Researcher: What surface does this nanobody cover on its target, a DUF1579 domain-containing protein from Neisseria?

Target: MSLTLKFVLTAGLLLLGFQAAAQDIPQAFQGKWAGRAEGKVSPKHIRALCAMGYDENAAMDNVDVSEDSGFYIEIGKKSIELKGWEWGAKYTKLNYRIYSPDKIAGTARVREEEPEQGTQIYNDNFEFSLNRGVLTQRFRDFSTDGSGKKVWRTRTLMRCK

Starting nanobody: QVQLVESGGGLVQAGGSLRLSCAASGRTSSIAIMGWFRQAPGKEREFVAAIKWSDGSTYYADSVKGRFTISRDNAKNTVYLQMNSLKPEDTAVYYCAAKGYSVHLFNLYNMRYWGQGTQVTVSS

Predicted complex (target, then binder):
Amino acid sequence: MSLTLKFVLTAGLLLLGFQAAAQDIPQAFQGKWAGRAEGKVSPKHIRALCAMGYDENAAMDNVDVSEDSGFYIEIGKKSIELKGWEWGAKYTKLNYRIYSPDKIAGTARVREEEPEQGTQIYNDNFEFSLNRGVLTQRFRDFSTDGSGKKVWRTRTLMRCK
Amino acid sequence: QVQLVESGGGLVQAGGSLRLSCAASGRTSSIAIMGWFRQAPGKEREFVAAIKWSDGSTYYADSVKGRFTISRDNAKNTVYLQMNSLKPEDTAVYYCAAKGYSVHLFNLYNMRYWGQGTQVTVSS
């Protein structure tokens, strides 16, 4: 790789400043990860999400994934996409740091699609960590008191294979 | 498509009680959160209470904690708002609202489905 990439990575670690977004998301995070927006994960739900995506007429193990709050995250080299029942989101303009082989965190522009509300575009924080094959997403969500303030929440996902 | 129909509004004296109902119909399996909002004359619509469909967890605005109780009847796809110790400042149109899952489950400022509202008037 070029000397420029080498200097950018070194400088970013020392300065905590802006880094050129030339680096890829670490390969350990890349792939398809399935889970639930809330509640406990069943093995059948995960297998169905990994095999079929969100098609309510598709049935692997006869699981109706639309009723289990299932979703998945696809993490590529420079992209993060979320897909749930009747919604989806693409993270773009990623600006993040690699804190360790098992942790990345940063900000992104989120393009969220819902069938009846259309496209919503906003900026948001994200964090992904890995522990023994489990992906943990930390994300900003609203407090439950209606104040409009955001708090950190977490959810866990399992790798599709 | 989800449709929401509120009922139970009316006139009540301060210190009194009312019970609001909201029946959901249509694709109700897509509901993750249902709740109540209110709008007083000349004010912006504000959050009152919500219930998470999956486990029944409840959430309240500070202004109604201890006085209002949200509950649900899963078999009827209905939520209720029991309003006790009512004050004149509770006077508003009360709206039922619902949303499905999304990137921000608790974004209560972006509810997807709305009822037409029911008037609650608290006289002194």

Modeller: It covers strands bearing aromatic side chains, bordered by acidic loops, mostly using CDR3. Structures and outcomes are all computed, with each effect resting on a prediction of the interface rather than a measurement. Numbering is sequential along each chain.

Researcher: The starting design is the current lead. Does the CDR3 swap R112I reduce its affinity?

Modeller: No, predicted affinity stays about level. Binder R112 forms a salt bridge with target E86 and rests against Q117. Isoleucine gives up the bridge but lies against target E116 and Q117, so the charge seems dispensable.

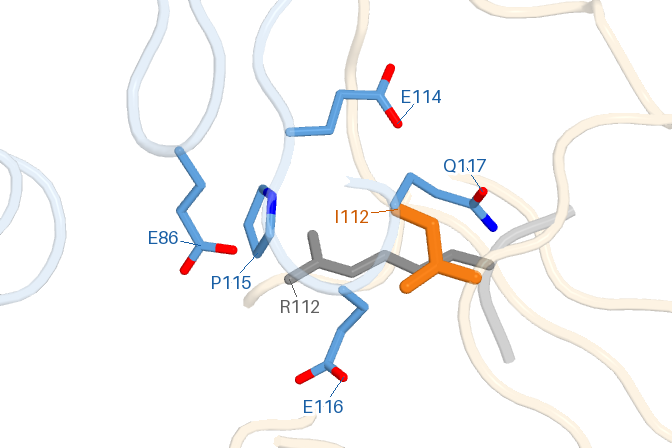
R112I near target E86, E116 and Q117, with the old side chain gray, the new one orange and target residues blue. These views use one predicted model apiece and draw its polar contacts as dashes; the text follows the consensus of the predictions, so the two can differ.

Researcher: Is binding lost with Y113K, next door?

Modeller: No, it's predicted to be preserved. Binder Y113 has no consistent contact, and lysine only grazes target E116, which loses its hydrogen bond to binder Q1. The current lead stays.

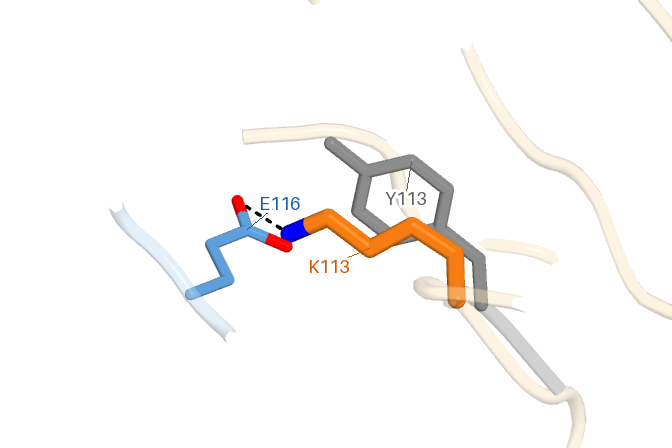
Y113K beside target E116.

Researcher: Does R112Q make a weaker binder?

Modeller: No, modelled binding is essentially unchanged. Glutamine drops the salt bridge and merely brushes target P115, E116 and Q117, again suggesting the bridge adds little. Arginine stays.

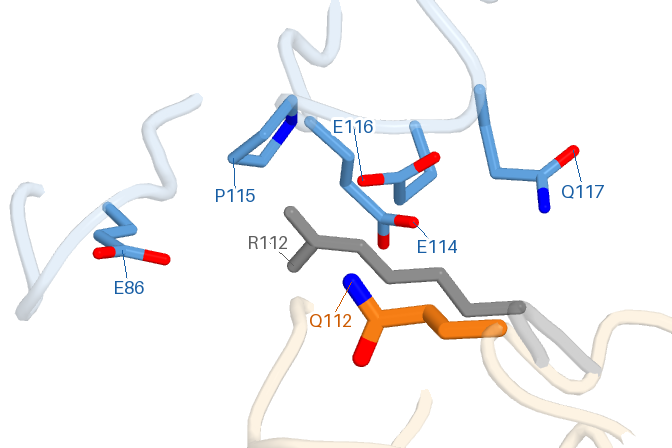
R112Q with target E86 and E114 through Q117.

Researcher: Which direction does binding move with S102N, in CDR3?

Modeller: Upward, in the prediction. Serine hardly reaches target W87, E112 and E114. The longer asparagine settles against W87 and hydrogen-bonds to E114, which probably outweighs the lost hydrogen bond from binder Y101 to target E38. This becomes the current lead.

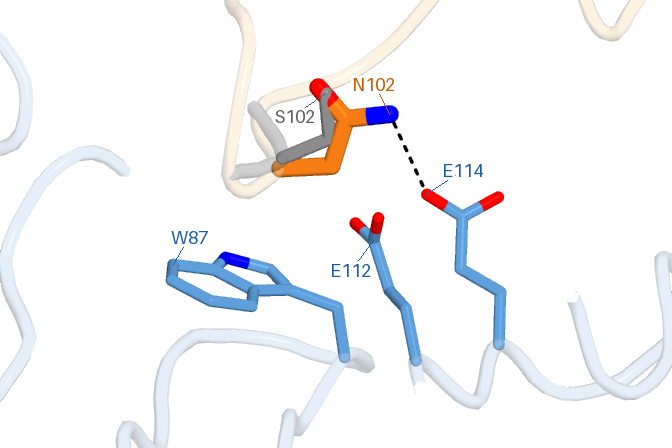
S102N with target W87, E112 and E114.

Researcher: How would you describe the impact of L105E, further along that loop?

Modeller: Negative for predicted binding. Leucine sits against target E38, and its backbone hydrogen-bonds to D141. Glutamate keeps both contacts and reaches target R153, but brings negative charge close to those two acids. Repulsion is the likely cost, and binder V103 and H104 each lose a hydrogen bond. Leucine stays.

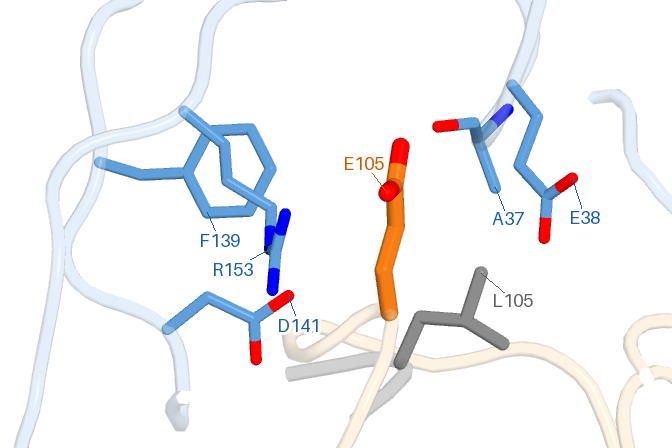
L105E among target E38, D141 and R153.

Researcher: Does combining S30D in CDR1 with F106I and R112D reduce affinity?

Modeller: Yes, predicted affinity falls sharply, and no reliable bound arrangement emerges. In the current lead, binder S30 skims target D68 and W85, F106 lies against D141, F142, T144 and R153, and R112 pairs with E86 and E114. Adding acids near acids could hurt, as could removing the ring, but their effects can't be separated. None is kept.

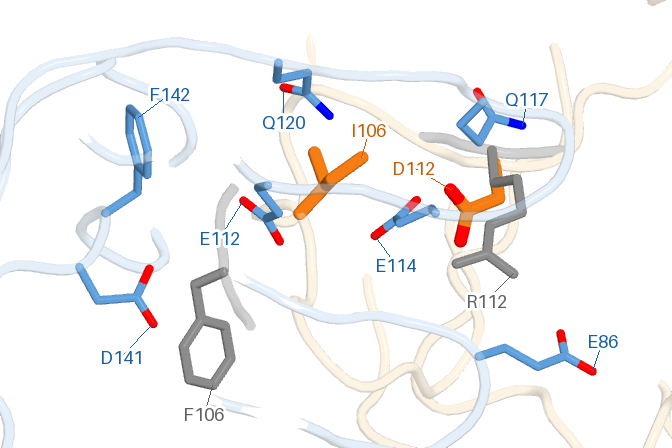
F106I and R112D laid onto the earlier design's pose, near target E86, E114, D141 and F142.

Researcher: Is binding lost with V103Y, in CDR3?

Modeller: No, a gain is predicted. Valine contacts just target W87 and E112. Tyrosine also reaches L82, A89, Y91 and F139, hydrogen-bonding to Y91 and, through its backbone, to R155. The ring appears to fill a largely hydrophobic pocket that valine leaves open. This is now the current lead.

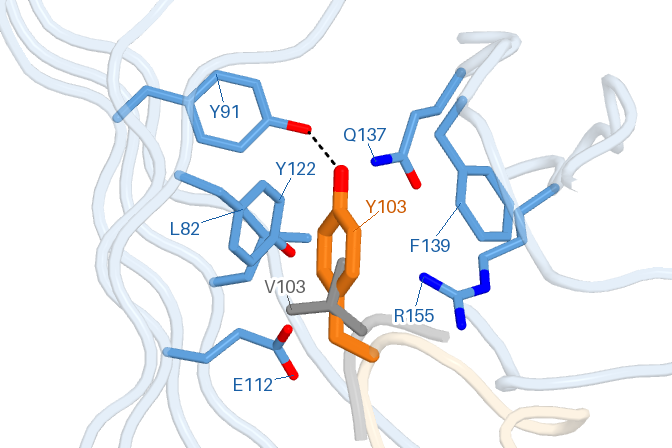
V103Y among target L82, Y91, E112, F139 and R155.

Researcher: Does N107D, also in CDR3, make a weaker binder?

Modeller: No, computed binding is about the same. Both similarly shaped side chains rest on target F142, though binder Y109 loses its hydrogen bond to the backbone of target G146. Asparagine stays.

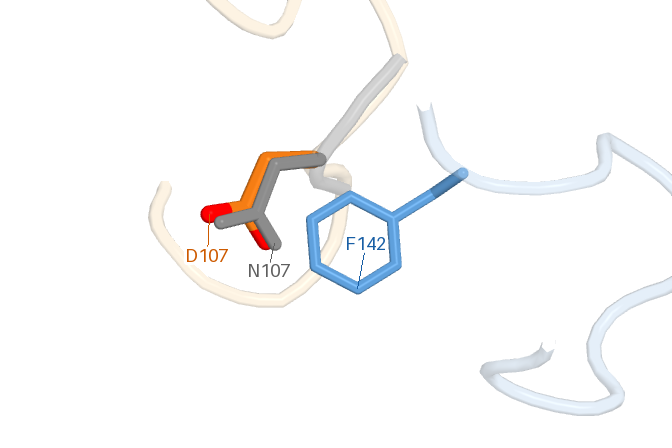
N107D beside target F142.

Researcher: Which way does binding move with F106Y?

Modeller: Upward, as modelled. Tyrosine keeps the backbone hydrogen bond to target D141 and the packing against D141, T144 and R153, but loses F142. Binder M111 gains a backbone hydrogen bond to target Q117, while binder Y101 stops leaning on target E38. The new hydroxyl has no evident partner, so the contacts don't clearly explain the gain. Y106 joins the current lead.

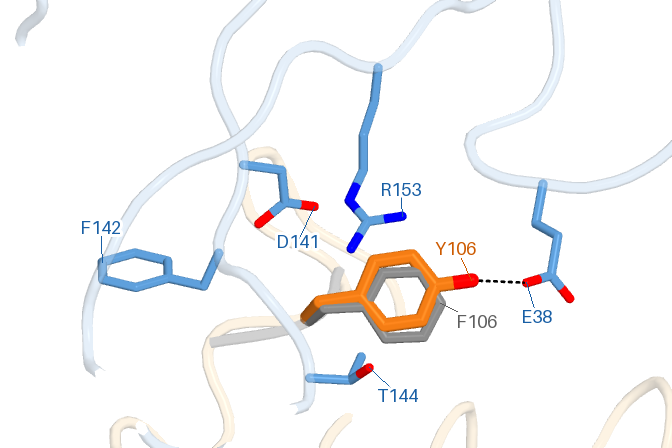
F106Y with target D141, F142, T144 and R153.

Researcher: What is the impact of N107D now that binder Y106 is in place?

Modeller: Most likely negligible, by the prediction. Aspartate again rests on target F142, and binder M111's new hydrogen bond disappears. The position seems to tolerate the charge without benefiting, so the current lead stands.

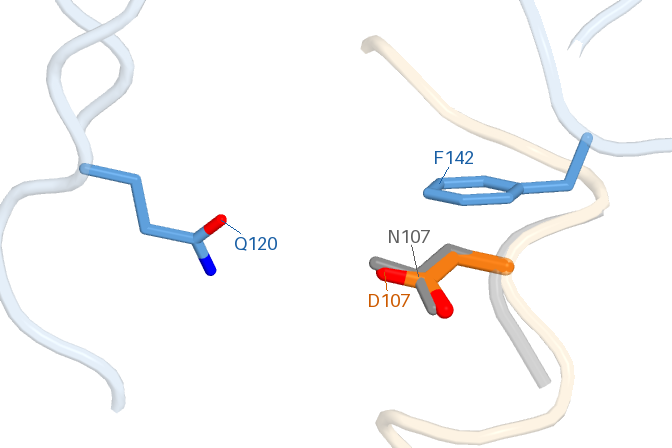
N107D with target Q120 and F142.

Researcher: Do K52R in CDR2, N102G and Y103F together reduce affinity?

Modeller: Yes, predicted affinity drops. Arginine retains lysine's salt bridge to target E38. Glycine loses asparagine's hydrogen bonds to target E114 and R155 and scarcely meets W87. Phenylalanine stays in the pocket but lacks tyrosine's bonds to target Y91 and R155. The CDR3 losses are plausible causes, though no swap is isolated. The set is dropped.

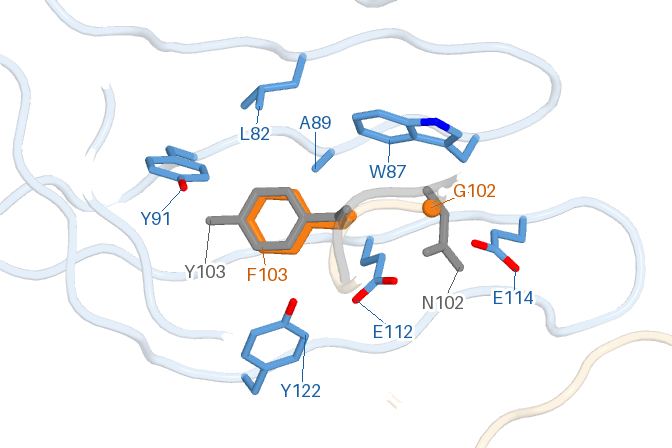
Y103F and N102G with target L82, W87, Y91 and E114.

Researcher: Is binding lost with N102Q, Y106R and Y113R?

Modeller: Yes, it's predicted to decline steeply, with no dependable placement on the target. Glutamine may be too long for asparagine's fit against target W87 and E114, and arginine at 106 replaces a ring beside positively charged target R153. Binder Y113 has no steady contact to lose. Those explanations are guesses, and the current lead stays.

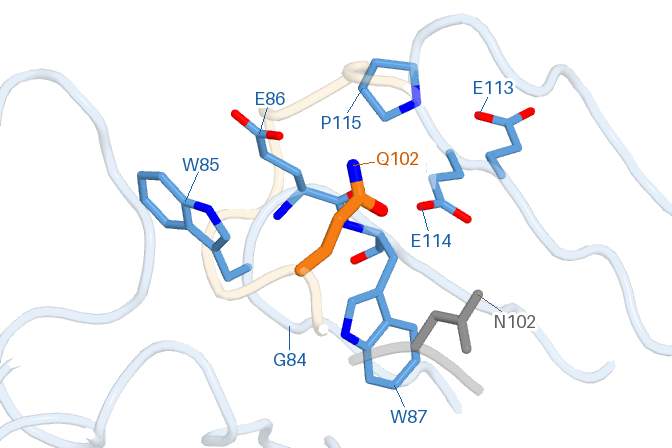
N102Q laid onto the earlier design's pose, near target W87 and E114.

Researcher: Do K52R and S57D in CDR2, plus Y109L in CDR3, make a weaker binder?

Modeller: No, a stronger one is predicted. Arginine preserves the salt bridge to target E38, and neither residue at 57 makes steady contact. Leucine nestles against target G146, which tyrosine only grazes in the current lead. Binder framework residue F47 regains contact with target D145 and G146, and binder Y101 again hydrogen-bonds to target E38. A closer fit to the G146 loop may help, but no single swap can take the credit. All three enter the current lead.

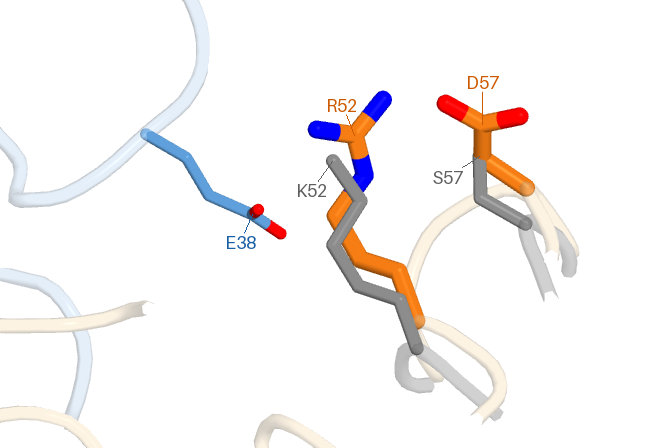
K52R and S57D with target E38.

Researcher: Which direction does binding move with N102S, Y103P and Y106F?

Modeller: Far downward, in the model. Serine loses the hydrogen bonds to target E114 and R155. Proline keeps W87, E112 and the backbone bond to R155, but loses L82, A89, Y91 and F139. Phenylalanine regains target F142 but no longer hydrogen-bonds to D141. Two swaps undo earlier gains and the third largely empties the pocket, so all may contribute. None is kept.

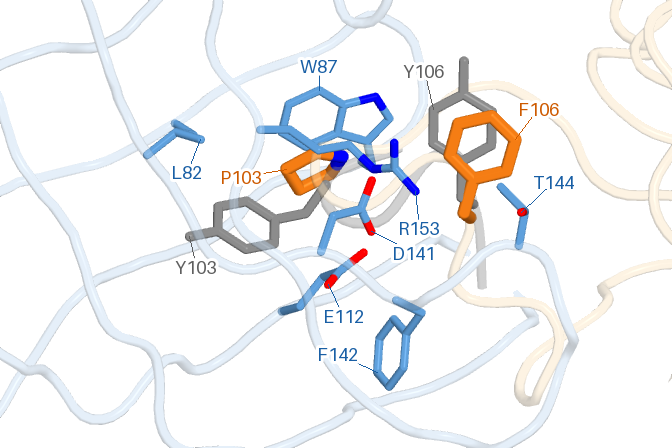
Y103P and Y106F with target L82, W87, D141 and F142.

Researcher: How would you describe the impact of S54H in CDR2, with N102M and Y106I?

Modeller: Strongly negative for predicted binding, and the model can't settle on a complex. Histidine replaces a small residue hydrogen-bonded to target E38, methionine lacks the amide that binds target E114, and isoleucine removes the ring beside target D141 and R153. Which matters most is unresolved, and the current lead stays.

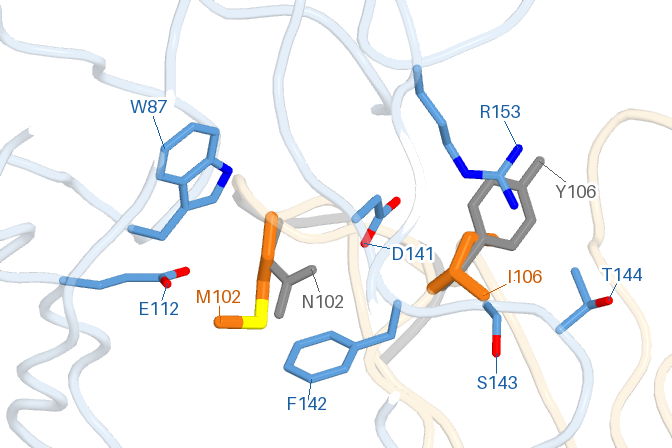
Y106I and N102M laid onto the earlier design's pose, near target W87, D141 and R153.

Researcher: Which design comes out best overall?

Modeller: The one carrying K52R, S57D, S102N, V103Y, F106Y and Y109L. It is predicted to bind far better than the start, with a confidently modelled interface.

Final nanobody: QVQLVESGGGLVQAGGSLRLSCAASGRTSSIAIMGWFRQAPGKEREFVAAIRWSDGDTYYADSVKGRFTISRDNAKNTVYLQMNSLKPEDTAVYYCAAKGYNYHLYNLLNMRYWGQGTQVTVSS

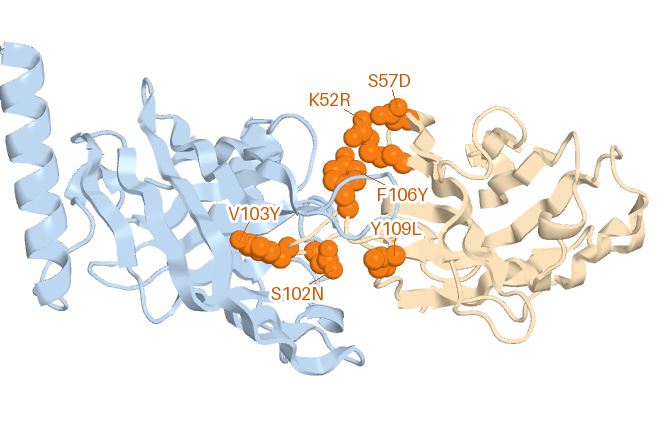
The whole final complex, target pale blue and binder pale orange, with side chains changed from the start as orange spheres.

Researcher: What does this target want from a binder?

Modeller: The predictions favor an interface carried by binder residues 101 to 106. They favor asparagine at 102 to reach target W87 and E114, tyrosine at 103 to fill the pocket and hydrogen-bond to Y91, and tyrosine at 106 against D141, T144 and R153. Binder Y101 and H104 make extensive contacts, though neither is varied.

Around that core, the best design places a positive residue at 52 and serine at 54 beside target E38, and leucine at 109 against G146. Binder positions 107, 112 and 113 tolerate the single swaps tried.

The predictions argue against an acid at 105, where leucine better suits the space beside target E38 and D141. They also caution against losing the ring at 103 or 106, or putting an acid at 112, though that evidence comes only from combined swaps.